# Varying a minibinder against a DUF2071 protein

The target is a DUF2071 domain-containing protein from the PVC group of bacteria, possibly just one domain of it.

Target sequence: MKNPHLFTMTERLLAARERPARKPVMYQRWEDLFFMHWECPVGLLQPLLPSGLTIDTYEGVAHIGIVGFQMRGVRPAGFPALPWLSAFNELNVRLYVRDASGEPGVYFLSLDCDRGPAVMLARSFFSLPYEFAKFTVRPGFQMNCVRNTQKQTASFSWQGMGSPKPSLPGSLEFHLVERYSFFTKHRNRLLRGQVYHSPYEICTAVVTQWSDLPLVWDGLPPIARSPDLVHCSRGVKVEAFGLVPAFE

The site takes in a target helix spanning G116 to F125, loop residues between A77 and L85, and nearby strand and loop positions, including S127, E131, F132, H186 and R187.

The binder is a helical minibinder of 64 residues that initially has no reliably predicted position on the target.

Starting sequence: MSEKIKKKMEELLEKVEKGEMSKDDIQDAIMEIIEAAKGESAEDIEKIFDHFHKVMEVFDKLNS

Every structure and outcome here comes from computation, and none from experiment. Each variant is made from, and compared with, the best design so far, called the baseline.

## E46M/F49M

How should E46M/F49M rank against the baseline?

Result: Below it in predicted binding. Methionines replace an acid and an aromatic ring in binder helix 3. Neither design docks reliably, so contacts cannot explain the drop, and the effects of the two changes cannot be separated.

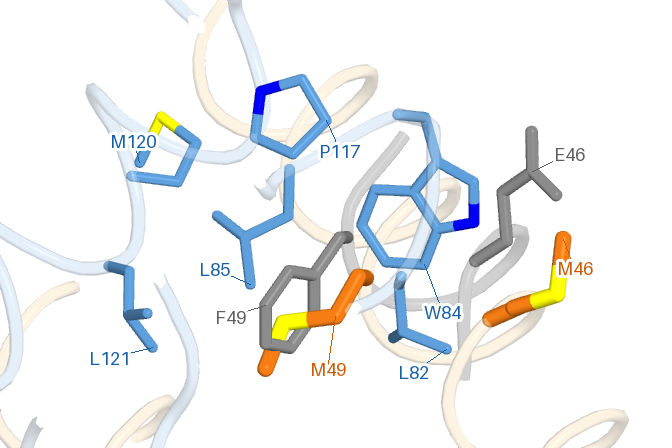
E46M/F49M near target L82, W84, L85, P117, M120 and L121, with old side chains gray, new ones orange and target residues blue. These views use one predicted model apiece and draw its polar contacts as dashes; a bond that most other predictions lack is treated as absent in the text.

## D24G

What does D24G mean for binding?

Result: Reduced binding is predicted. The binder's placement remains uncertain. Glycine tends to destabilize helices and may do so in binder helix 2, though no contacts confirm this.

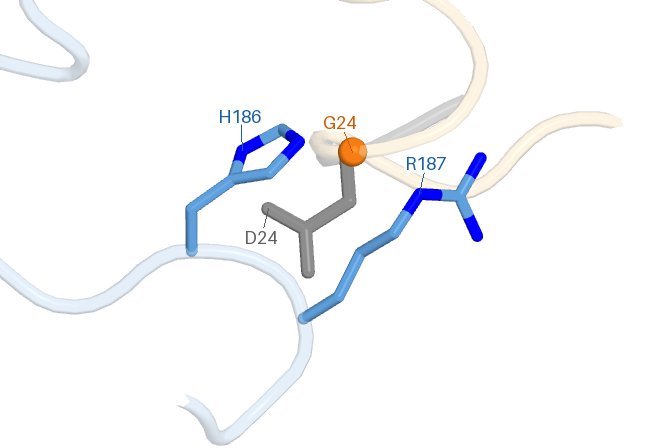
D24G with target H186 and R187.

## D24L/D28M

Would D24L/D28M make a stronger or weaker binder?

Result: Weaker, as modelled. Two acids in binder helix 2 become hydrophobic, with no dependable docking to show why the pair fares worse.

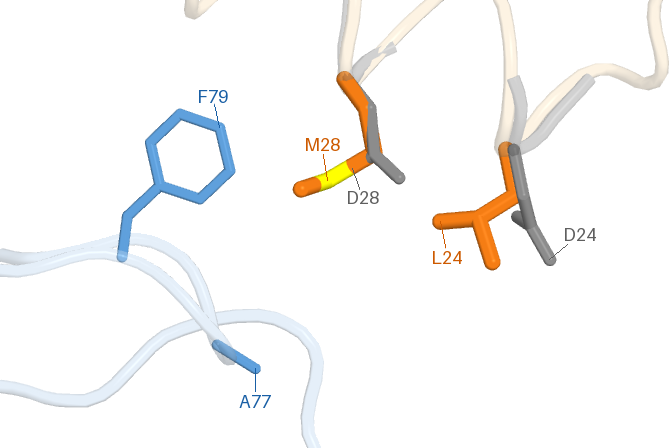
D24L/D28M near target A77 and F79, with the old binder laid onto the new pose.

## Q27I/D60N

How does Q27I/D60N affect affinity?

Result: Predicted affinity decreases. Binder helix 2 loses a hydrogen-bonding amide and helix 3 loses a charge. The interface is still unresolved, and either change could be responsible. The starting design remains the baseline.

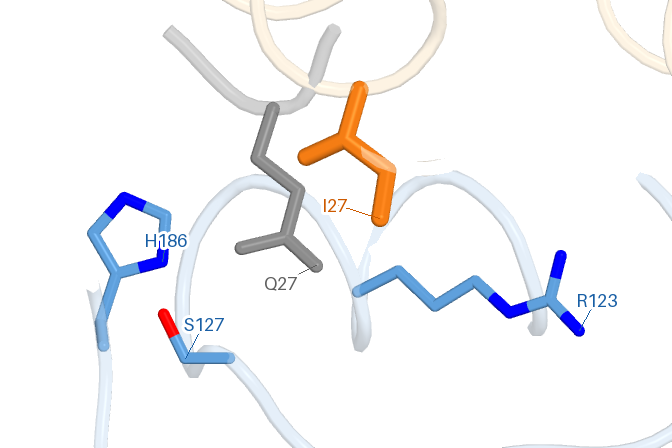
Q27I with target R123, S127 and H186.

## E46K

Where does E46K rank against the baseline?

Result: Above it in predicted binding. The binder now takes up a defined position, with K46 in helix 3 resting against target W84. Lysine's long chain and positive charge suit a tryptophan ring, which may explain the gain, although the charge reversal could also act within the binder. E46K is carried forward.

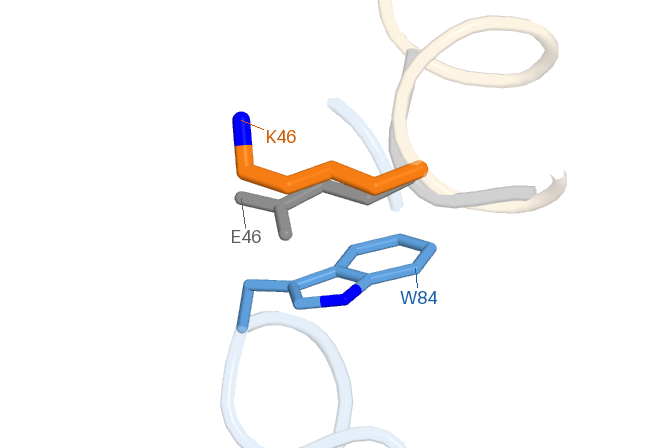
E46K with target W84.

## I45L

What is the consequence of I45L for binding?

Result: Enhanced binding is expected. In binder helix 3, I45 lies against target F79 and W84. Leucine keeps both and also reaches L82, suggesting that its branching better fits this hydrophobic loop. Elsewhere, binder Q27 gains a hydrogen bond to the backbone of target R123, and binder H53 meets target G116. I45L joins the baseline.

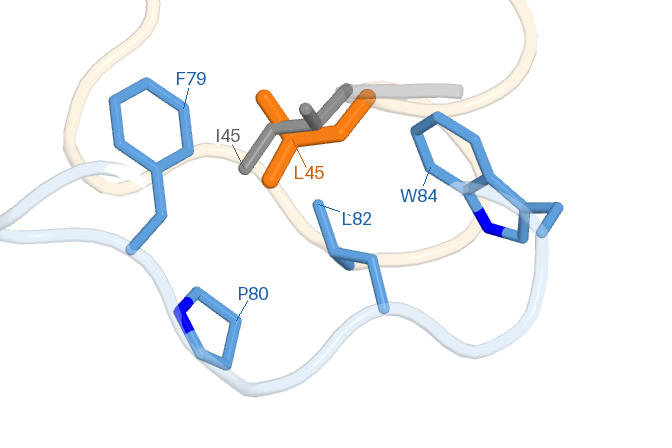
I45L with target F79, P80, L82 and W84.

## D25N/F49S

Is the binder stronger or weaker with D25N/F49S?

Result: Much weaker, by prediction. In the baseline, D25 in binder helix 2 forms a salt bridge with target R187, while F49 in helix 3 nestles among target W84, P117, M120 and L121. The variant no longer docks reliably. Losing the charge, the large ring or both could account for this.

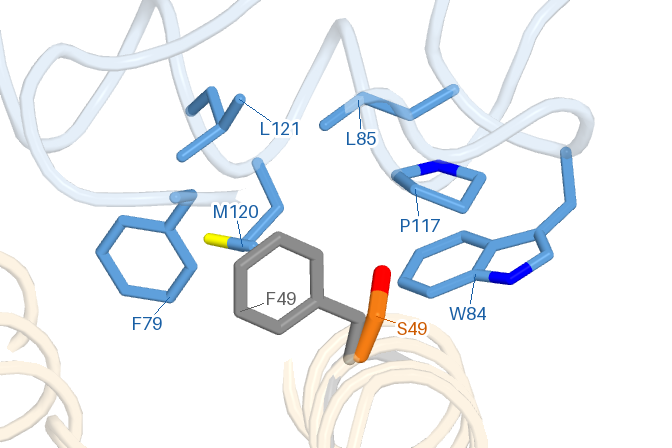
F49S laid onto the earlier design's pose, with target F79, W84, L85, P117, M120 and L121.

## I30S/F52L

What happens to affinity with I30S/F52L?

Result: Computed affinity increases greatly. I30 in binder helix 2 contacts target M120 and S124, whereas serine only grazes S124. In helix 3, leucine keeps the contact that F52 makes with target M120.

Binder I34 now reaches target M120, binder L45 adds target P80, and the hydrogen bond from binder Q27 to the target backbone moves from R123 to S124. Smaller side chains may let the helices settle more snugly, but neither change can be credited alone. Both are carried forward.

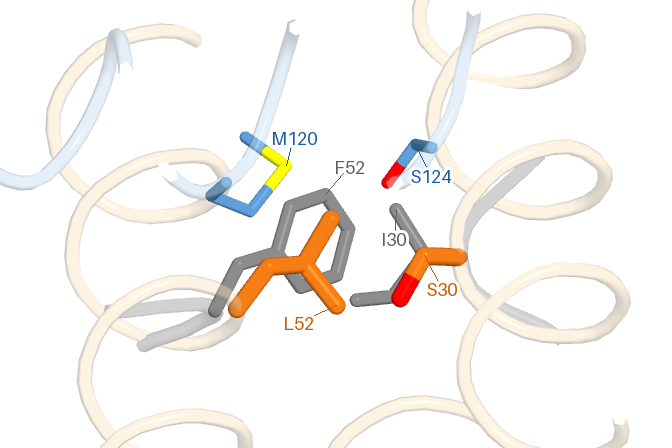
I30S/F52L with target M120 and S124.

## L52K

How does L52K compare with the baseline?

Result: Far below it in predicted binding. L52 in binder helix 3 lies against target M120, and with lysine the binder loses its defined placement. A charge is probably costly to bury beside this hydrophobic side chain.

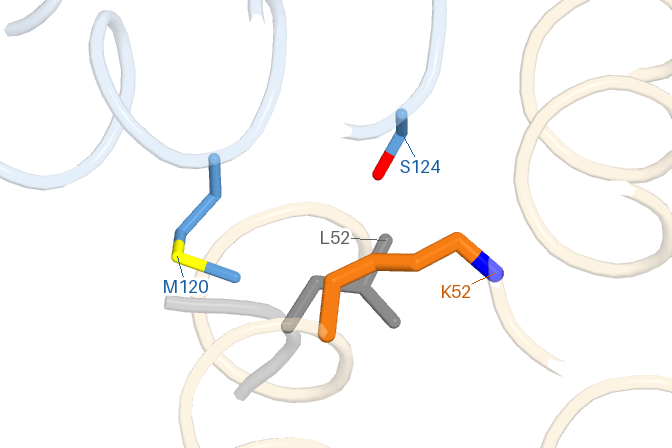
L52K with target M120 and S124.

## S22E

What does S22E do to binding?

Result: Predicted binding is essentially unaltered. S22, in a binder loop, only brushes target R187. Glutamate makes no lasting target contact despite that opposite charge, suggesting a position too peripheral to matter much. The baseline keeps serine.

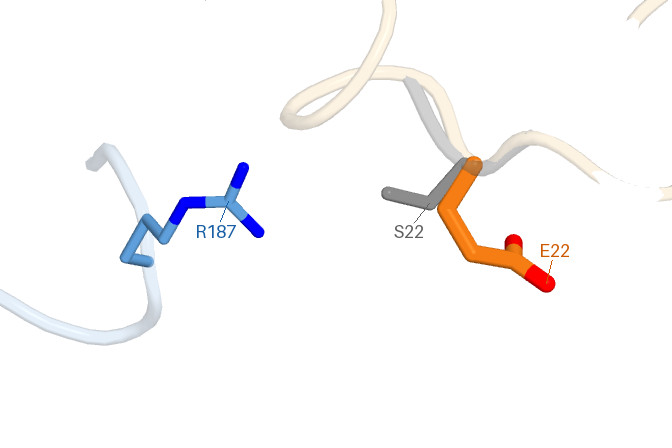
S22E with target R187.

## L45R

Would L45R strengthen or weaken binding?

Result: It is predicted to weaken it greatly. L45 in binder helix 3 fits against target F79, P80, L82 and W84, while arginine merely skims F79. Binder K38 also loses target F79, and binder F49 loses target L85 and P117, although binder Q27 regains its hydrogen bond to the target R123 backbone. The hydrophobic loop appears to accommodate a long, charged side chain poorly at this spot.

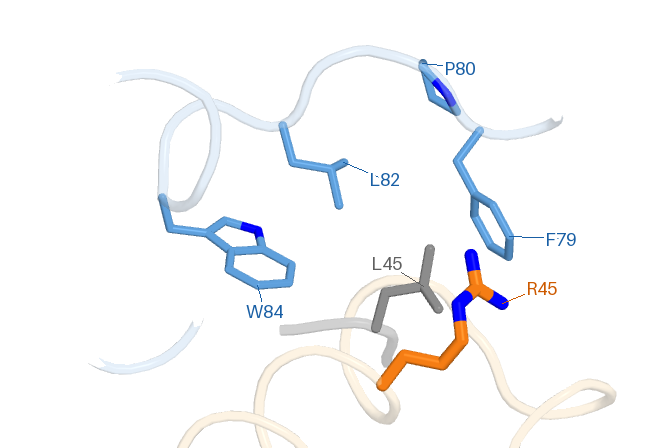
L45R with target F79, P80, L82 and W84.

## L52G

What effect does L52G have on affinity?

Result: No discernible effect is predicted. Leucine's packing against target M120 dwindles to a faint touch with glycine. Bulk thus seems dispensable at this helix 3 position, and the lysine penalty more likely reflects what lysine adds than the loss of leucine. The baseline keeps L52.

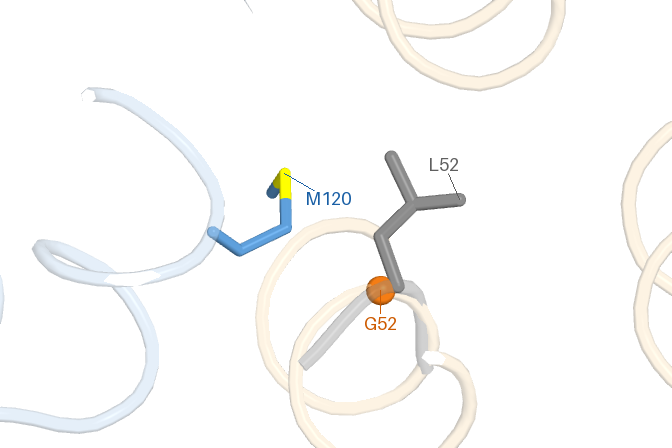
L52G with target M120.

## M31A

Where does M31A stand relative to the baseline?

Result: About level in predicted binding. Alanine in binder helix 2 still contacts target S124 and F125, so a short nonpolar side chain may suffice. Binder Q27 shifts its hydrogen bond from the backbone of target S124 to that of R123 and stops packing against S127 and H186, with little net effect. The change is not kept.

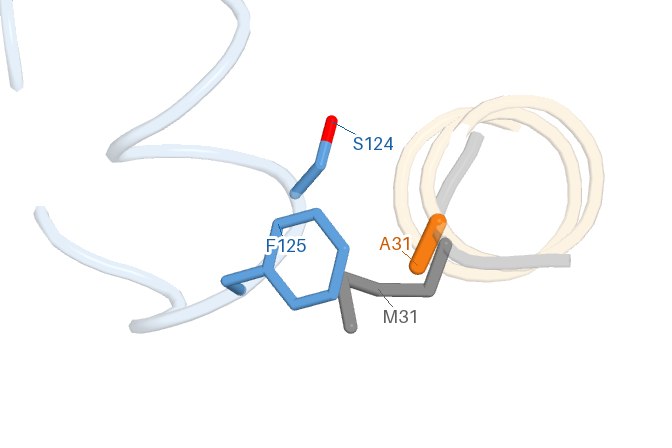
M31A with target S124 and F125.

## K38Y/M56Y

How does binding respond to K38Y/M56Y?

Result: Modelled binding is about the same. In a binder loop, Y38 retains lysine's contact with target F79 and adds G78. In helix 3, Y56 retains methionine's contacts with target M120 and R123 and adds a hydrogen bond to S124. Binder I34 loses target F79, however, which may offset the additions. Neither change is kept.

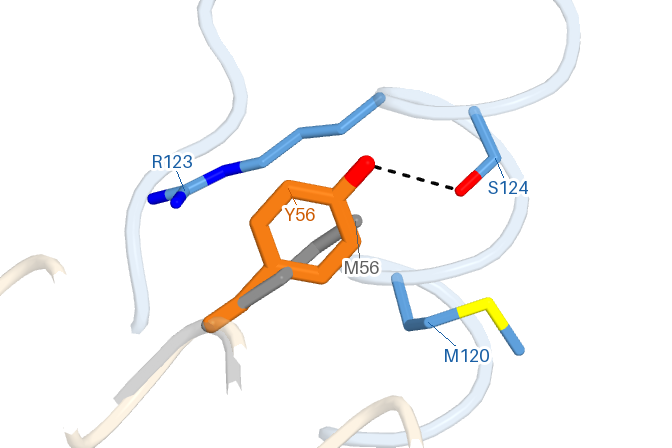
M56Y with target M120, R123 and S124.

## Q27D

Does Q27D give a stronger or weaker binder?

Result: A far weaker one is predicted. Q27 in binder helix 2 lies against target R123, S124, S127 and H186, hydrogen bonding to S127, H186 and the S124 backbone. Aspartate keeps only the packing against R123 and S124, probably because it is shorter and lacks glutamine's hydrogen bond donor. Binder F49 also loses target F79. Binder D60 moves away from the like-charged target E131, but any relief is insufficient.

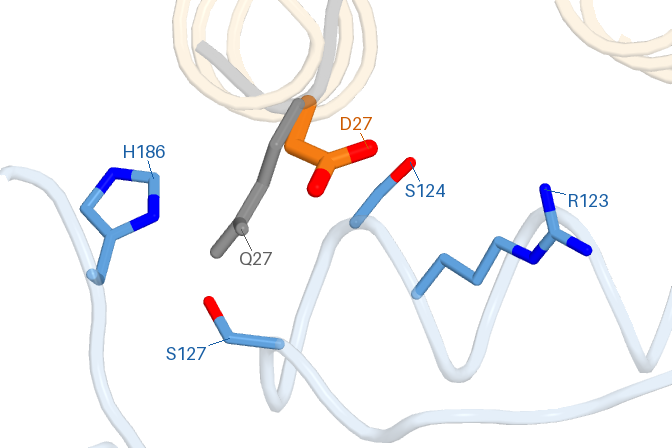
Q27D with target R123, S124, S127 and H186.

## I30S/I45L/E46K/F52L

The best design overall carries I30S/I45L/E46K/F52L. It has a confidently modelled interface and is predicted to bind far better than the start.

Final sequence: MSEKIKKKMEELLEKVEKGEMSKDDIQDASMEIIEAAKGESAEDLKKIFDHLHKVMEVFDKLNS

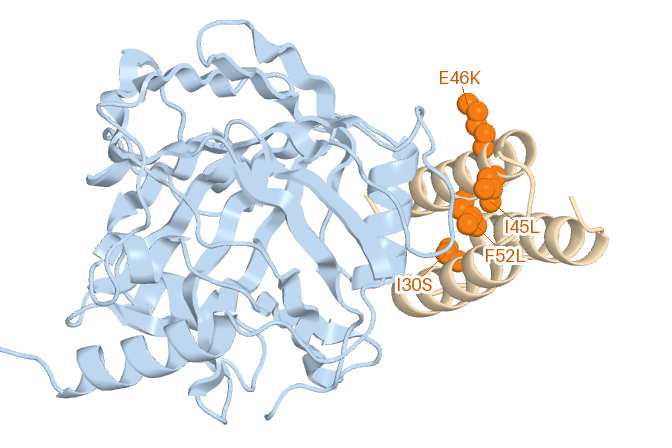
The final complex, with the target pale blue, the binder pale orange and the I30S/I45L/E46K/F52L side chains as orange spheres.

## What does this target want from a binder?

The predictions favor a hydrophobic center: leucine at binder position 45 against the target loop around F79 and W84, and phenylalanine at 49 spanning that loop and the helix bearing M120. Beside them, lysine is preferred to glutamate at 46.

They also favor a polar edge, where binder Q27 hydrogen bonds to target S124, S127 and H186. In the final model, binder acids D24, D25 and D28 engage target H186 or R187, and every variant replacing any of them ranks lower, though only D24 is changed alone.

The smaller pair S30 and L52 is favored near target M120 and S124. Binder positions 22, 31, 38 and 56 accept the changes tried without clear benefit, even where contacts are added. The predictions argue most clearly against arginine at 45, lysine at 52, aspartate at 27, and giving up D25 and F49 together.